Scientist: An arginine sits on a helix at the heart of our site, on the H15 domain of bovine heterochromatin protein 1-binding protein 3.

The target is: PRPKMDAILTEAIKACFQKSGASVVAIRKYIIHKYPSLELERRGYLLKQALKRELNRGVIKQVKGKGASGSFVVVQ

The starting antibody Fv is: VH: EVTLKESGPALVKPTQTLTLTCTFSGFSRSTNGPGIGWIRQPPGKALEWLANIFDSGHKYYNPSLKNRLTISKDTSKNQVVLTMTNMDPVDTATYYCARIDFTSTDVWGQGTMVTVSS VL: DIQMTQSPSSLSASVGDRVTITCLASEDILGVLAWYQQKPGKAPKLLIYAASTLQSGVPSRFSGSGSGTDYTLTISSLQPEDFATYYCQQIFFAPYTFGGGTKVEIK

Backbone model:
């Protein structure tokens, strides 16, 4: 079964999408605001793990990226 | 304009409890989610993060000090209070309060020097 | 917890020199890193956030780069007012650790 965090990540990528993707900073801010019970401020590994899983599954891809300019999109 | 100012004693004795107050102003409603944190710097040494309290109410502490630290917020007075128990001469430092958002610590108070001495 | 290793701890340079300072994170921080400048007796001042975004009012000779665990602050042409101590900080998750600092001194 797909962890709930992975669906939340996909939601955040869609919600923060602009021109060429959603940045890590935007994704992180969205999740912290909408899902405060996750405490991503302390549990950043949840985001790293979700990114890894969703990339490996091909559900998302990285469209550019290093540092703050890392950007992700949901694959159709 | 966002401003922050630290207040508290300049001198405490070993074993006493330090209470520091950060008074802040200029936060806008459009910046929902920022936090206020405390950072210290012993003379001639590096910055050390101590604690943050966010608008969500979540509090996070430096784990090496967490048994000694308590952070709280009084929104009616625009104040954040840090309490640090069992002070020791090694805790002598300049203590800063600062605004943290989710990407940086962007506004700093001027700092207050706290000396811990017999 | 994420450890930040900053190097060098100090350097000497002349006005006009290109200066490079590095921070290594003990694990991937996805670019959620800030750089600060601190002059003696003063509070730190934010220079760069999100690894590469210049704070408003900071001169363009300052730039930041890096990803993953490796991050760099560059001063392209050092000015007299740039002699200071520089710190990195990760804000990816608490504890929001600082690097050990780099003191930039006049040669």

Colleague: That is R28. Numbering runs sequentially along each chain, and residues without VH or VL are the target's. Every structure and mutation effect here is computed, not measured.

Scientist: Does VH F to L at position 102, with VL I to L at 91, strengthen or weaken the complex?

Colleague: Weakens it, in the prediction. Both backbones still hydrogen-bond to R28, so the cost may lie elsewhere, as VH F54 loses contact with E41.

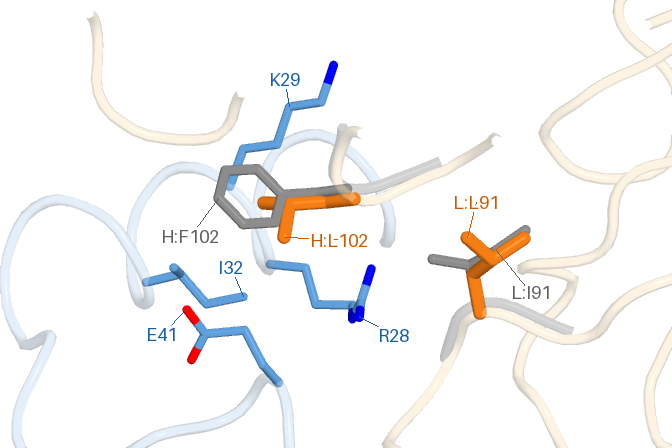
VH F to L at 102 and VL I to L at 91 near R28, with old side chains gray, new orange and target blue. Here and below, any dashes link polar atoms that lie close in one sampled model; only those that persist from model to model count as bonds in the text.

Scientist: Are VH G to D at position 35, H to R at 58 and T to S at 103 likely to harm binding?

Colleague: Yes, likely harmful. VH R58 gains a salt bridge to E39, but VH Y60 loses its hydrogen bond there, and VL Y96 its bond to E41's backbone.

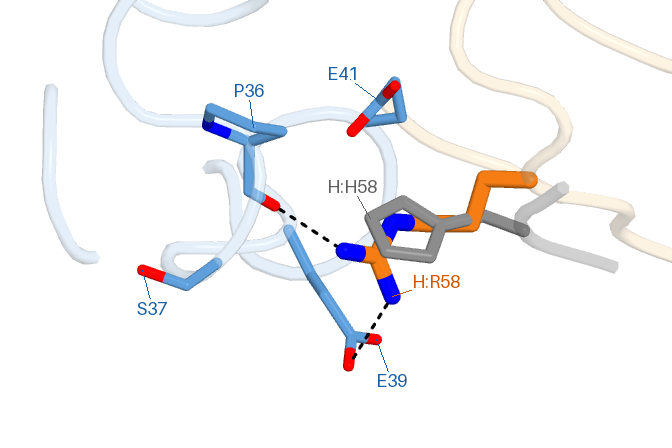
VH H to R at 58, near P36 and E39.

Scientist: True or false: VH H to R at position 58, F to L at 102 and T to A at 105 would boost affinity.

Colleague: True, predicted affinity rises, making this the running best. The long, positive VH R58 pairs with E39 and bonds to P36's backbone. VH L102 still covers K29 and I32, while VH A105 makes no steady contact. No mutation earns the credit alone.

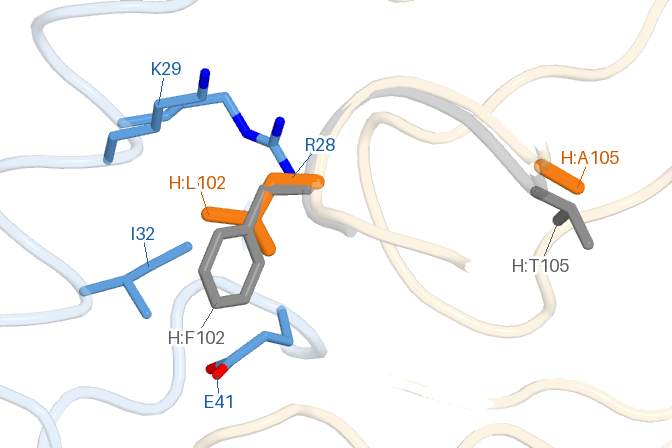
VH F to L at 102 and T to A at 105, with K29 and I32.

Scientist: Does adding VH R to Y at position 58 and VL I to E at 91 strengthen or weaken that complex?

Colleague: Weakens it greatly, with no reliable pose predicted. Tyrosine cannot replace arginine's salt bridge to E39, which may contribute.

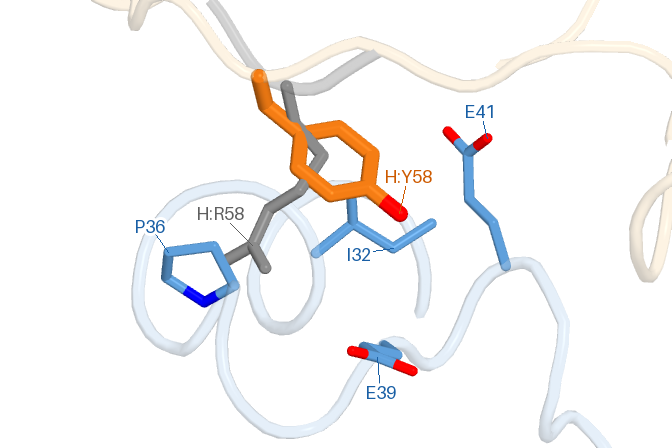
VH R to Y at 58 near E39, the old binder overlaid on the new pose.

Scientist: Is VH F to N at position 54, with VL E to Y at 27 and L to E at 30, likely harmful?

Colleague: Yes, likely very harmful, and the pose is uncertain. K48 presumably misses both its charge partner, VL E27, and its hydrophobic neighbor, VL L30.

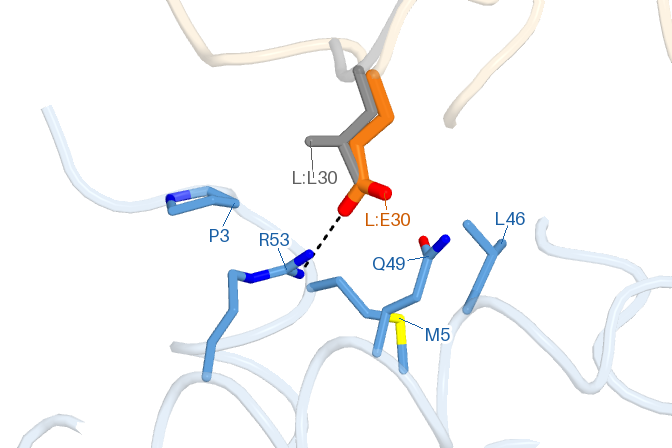
VL L to E at 30 near L46 and Q49, the old binder overlaid on the new pose.

Scientist: True or false: VL G to Q at position 31, V to E at 32 and I to Y at 91 would boost affinity.

Colleague: False; predicted affinity plunges, leaving no dependable pose. VL V32 and VL I91 contact R28 in the running best, so larger replacements may crowd it.

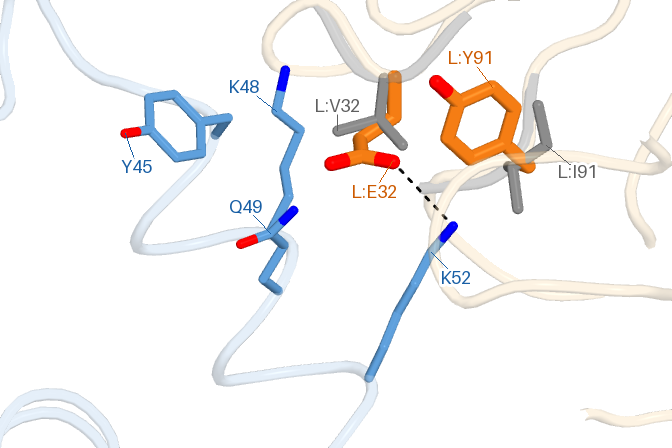
VL V to E at 32 and I to Y at 91 near Y45 and K48, the old binder overlaid on the new pose.

Scientist: Do VL E to W at position 27, S to Y at 52 and Y to Q at 96 strengthen or weaken binding?

Colleague: Weaken it severely, as modelled. Placement is uncertain, but the replaced side chains bond to K48 and the G67 and E41 backbones, respectively.

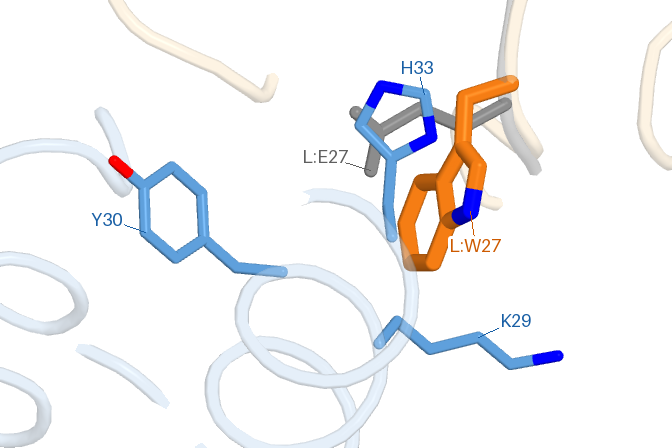
VL E to W at 27 near Y30 and H33, the old binder overlaid on the new pose.

Scientist: Are VH R to Y at position 58 and L to F at 102, with VL F to Q at 92, likely harmful?

Colleague: Yes, likely very harmful, without a trustworthy pose. Possible costs are the E39 salt bridge and the VL F92 ring, which lies against R28, G44 and K48.

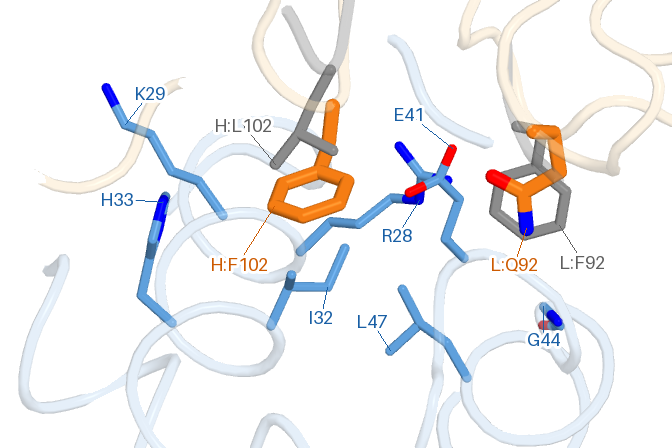
VH L to F at 102 and VL F to Q at 92, near R28 and G44.

Scientist: True or false: VL V to W at position 32, S to W at 52 and A to Y at 94 would boost affinity.

Colleague: False; expected affinity falls steeply, and the pose is unresolved. Big rings may not fit where VL V32 meets R28 and VL A94 meets E41's backbone.

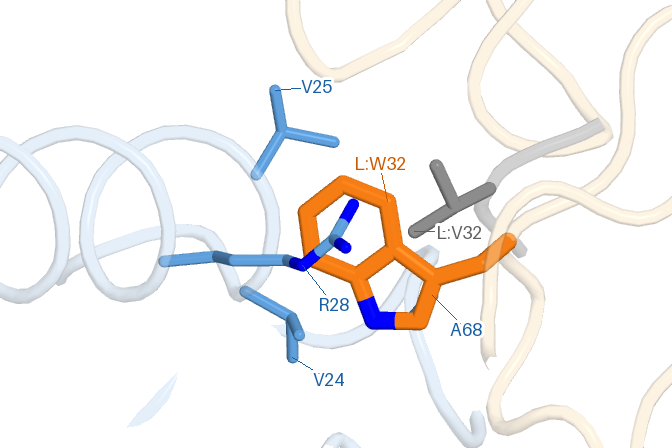
VL V to W at 32, near V25 and R28.

Scientist: Do VH R to S at position 58 and Y to N at 60, with VL I to Q at 91, strengthen or weaken binding?

Colleague: Weaken it greatly, by prediction. Both shorter VH side chains bond to E41 but no longer reach E39. The pose shifts, and VL D28 and VL L30 lose K48.

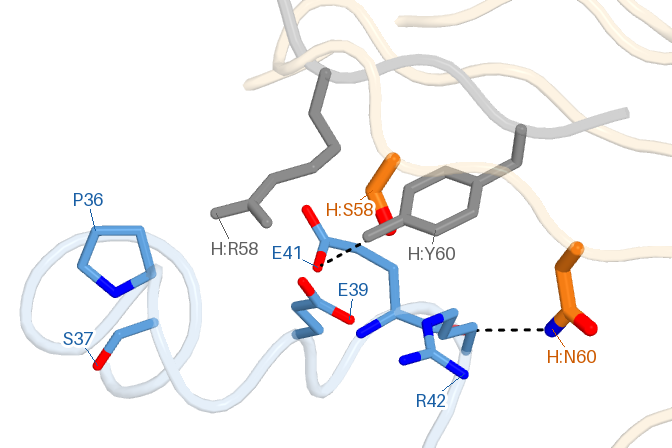
VH R to S at 58 and Y to N at 60, near E39 and E41.

Scientist: Are VL D to L at position 28, F to H at 92 and F to N at 93 likely harmful?

Colleague: Yes, likely very harmful. VL L28 keeps the backbone bond to K48, but VL H92 loses R28 and VL N93 loses R42. New hydrogen bonds around G44 apparently cannot compensate.

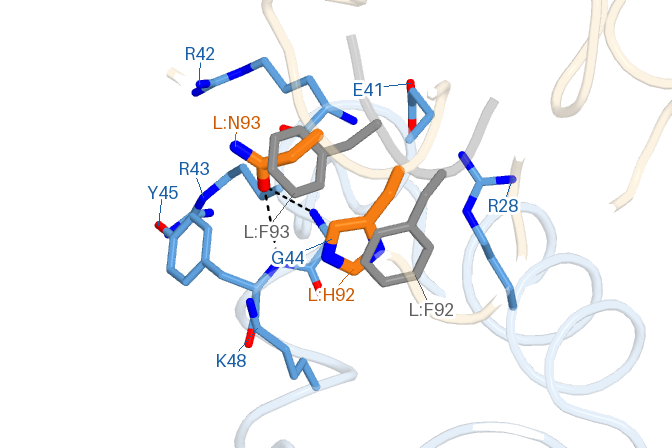
VL F to H at 92 and F to N at 93, near R28 and G44.

Scientist: True or false: VH N to S at position 32 and T to D at 103, with VL F to E at 93, would boost affinity.

Colleague: True, computed affinity rises, and this mutant becomes the running best. VL E93 stays against R42 and adds a bond to G44's backbone. VH D103 and VH D101 form salt bridges with K29, while VH S32 has no steady contact. Acids plausibly suit these basic surroundings.

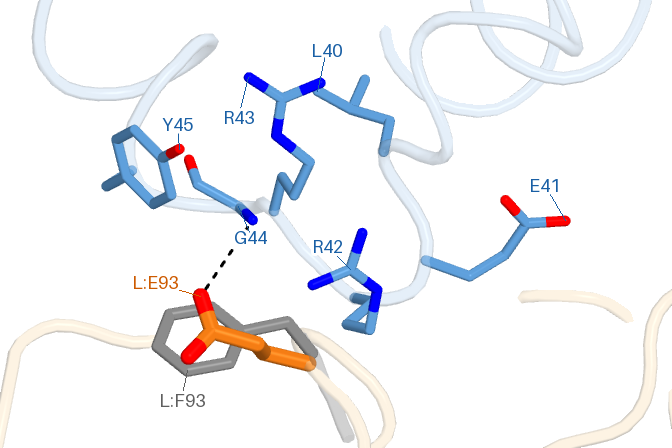
VL F to E at 93, near R42 and G44.

Scientist: Do VH D to T at position 103 and S to D at 104, with VL I to Y at 91, strengthen or weaken that complex?

Colleague: Weaken it, as predicted. VH T103 gives up the K29 salt bridge. VL Y91 keeps its backbone bond, but its bulk may disturb neighbors: VL F92 stops resting against R28, and VH L102 leaves I32.

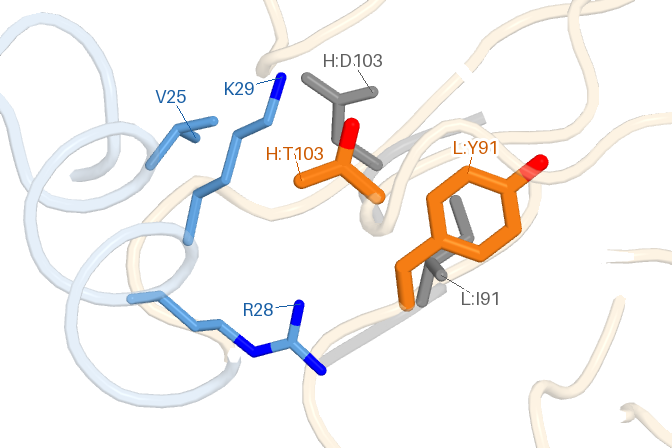
VH D to T at 103 and VL I to Y at 91, near R28 and K29.

Scientist: Is VH D to K at position 101, with VL S to E at 52 and Y to H at 96, likely harmful?

Colleague: No, likely neutral, so the running best stays. New bonds from VL E52 to S69 may offset losing both K29 salt bridges and VL Y96's bond to E41.

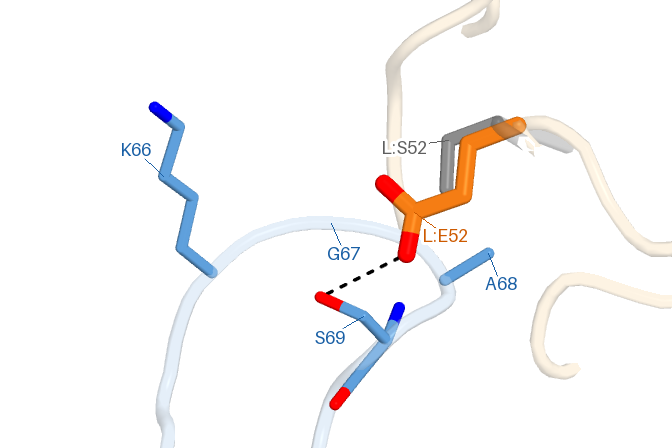
VL S to E at 52, near G67 and S69.

Scientist: True or false: VL A to T at position 50, S to L at 52 and F to D at 92 would boost affinity.

Colleague: False; modelled affinity drops. VL T50 still touches V25, and VL L52 has no steady partner. VL D92 trades the R28 contacts for a K48 salt bridge, seemingly a poor exchange.

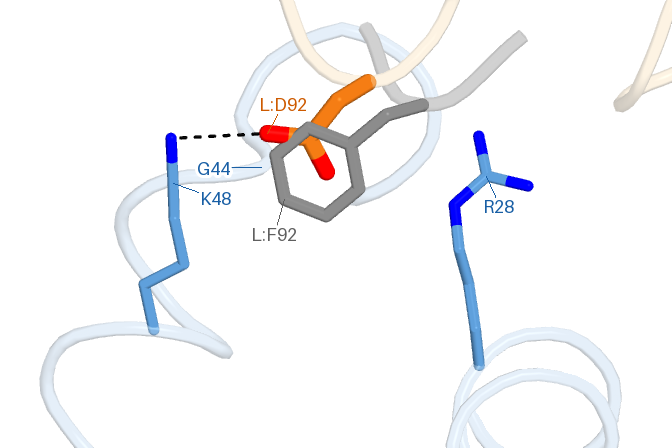
VL F to D at 92, near R28 and K48.

Scientist: Does VH Y to V at position 60, with VL A to H at 50 and E to M at 93, strengthen or weaken binding?

Colleague: Weakens it, in the model. VH V60 loses E39 and R42, and VL M93 touches G44 without hydrogen-bonding. Hydrophobic contact alone may not satisfy this polar loop.

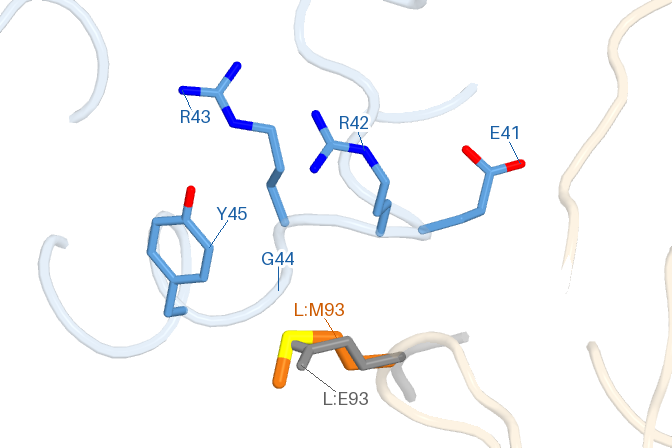
VL E to M at 93, near R42, R43 and G44.

Scientist: Are VH F to Y at position 54 and D to T at 103 likely harmful?

Colleague: No, likely beneficial, giving a new running best. VH Y54 only grazes E41, as phenylalanine does, and VH T103 keeps V25 while both K29 salt bridges disappear. The contacts don't explain the gain.

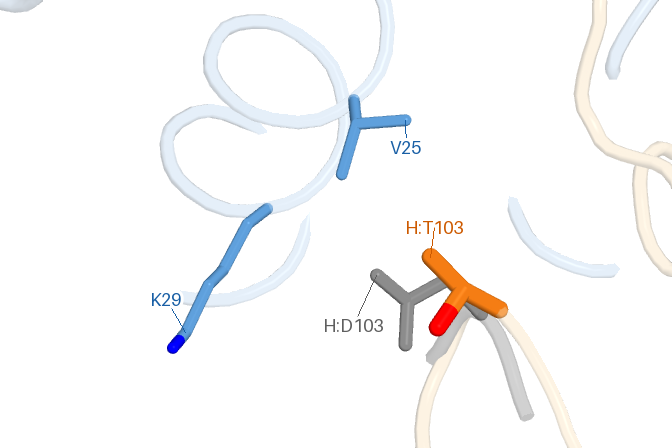
VH D to T at 103, near V25 and K29.

Scientist: True or false: VL D to W at position 28, L to A at 30 and A to W at 51 would boost affinity.

Colleague: False; predicted affinity goes down. Both tryptophans find contacts, but VL W28 loses the backbone bond to K48, and VL A30 seems too short to fill the space among V24, L47 and K48.

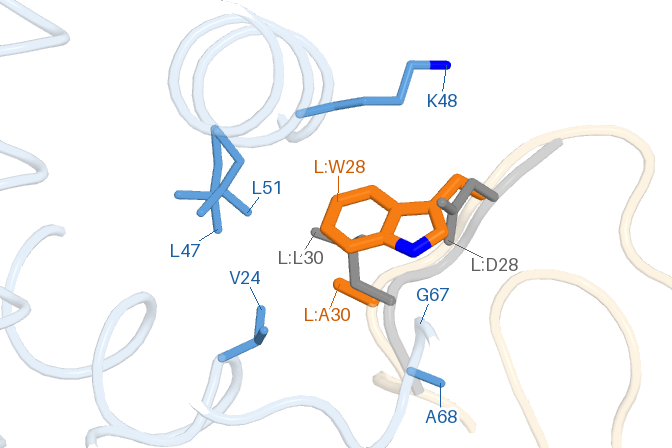
VL L to A at 30 and D to W at 28, near V24 and K48.

Scientist: Do VL L to V at position 30 and E to T at 93 strengthen or weaken binding?

Colleague: Weaken it slightly, by prediction. VL V30 keeps V24 and K48 but misses L47. VL T93 still bonds to G44's backbone, swapping Y45's for R42's.

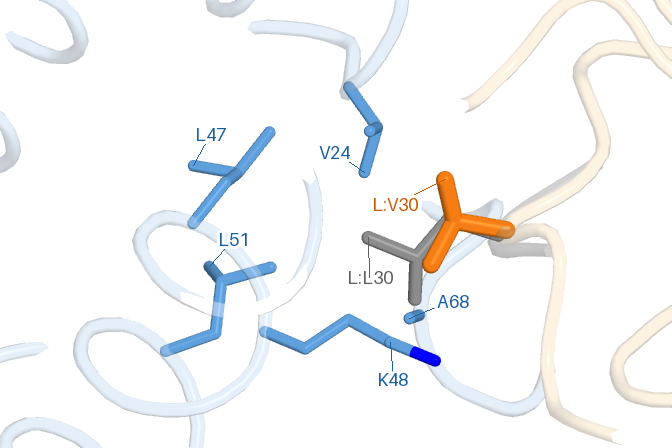
VL L to V at 30, near V24, L47 and K48.

Scientist: Which design is best overall?

Colleague: The one carrying VH S32, VH Y54, VH R58, VH L102, VH A105 and VL E93. It is predicted to bind far better than the start, with a confidently modelled interface.

Its sequence is: VH: EVTLKESGPALVKPTQTLTLTCTFSGFSRSTSGPGIGWIRQPPGKALEWLANIYDSGRKYYNPSLKNRLTISKDTSKNQVVLTMTNMDPVDTATYYCARIDLTSADVWGQGTMVTVSS VL: DIQMTQSPSSLSASVGDRVTITCLASEDILGVLAWYQQKPGKAPKLLIYAASTLQSGVPSRFSGSGSGTDYTLTISSLQPEDFATYYCQQIFEAPYTFGGGTKVEIK

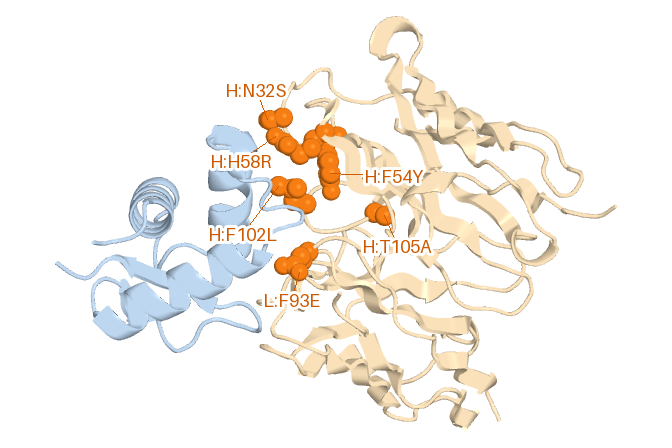
The final complex, target pale blue and binder pale orange, with changed side chains as orange spheres.

Scientist: What does this target want from a binder?

Colleague: The predictions favor surrounding R28 with backbone hydrogen bonds from VH L102, VL I91 and VL F92, with an aromatic ring at VL 92 and a compact hydrophobe at VL 32. From P36 to Y45, they favor a positive VH R58, tyrosines at VH 60 and VL 96, a small VL A94 and a hydrogen-bonding VL E93. Around K48, they favor an acidic VL E27, the backbone bond from VL D28 and a leucine-sized VL 30.

They discourage crowding R28, shortening the side chains that reach E39, and making VL 92 polar, while K29 salt bridges appear dispensable. Since the mutations come in groups, each preference remains an inference.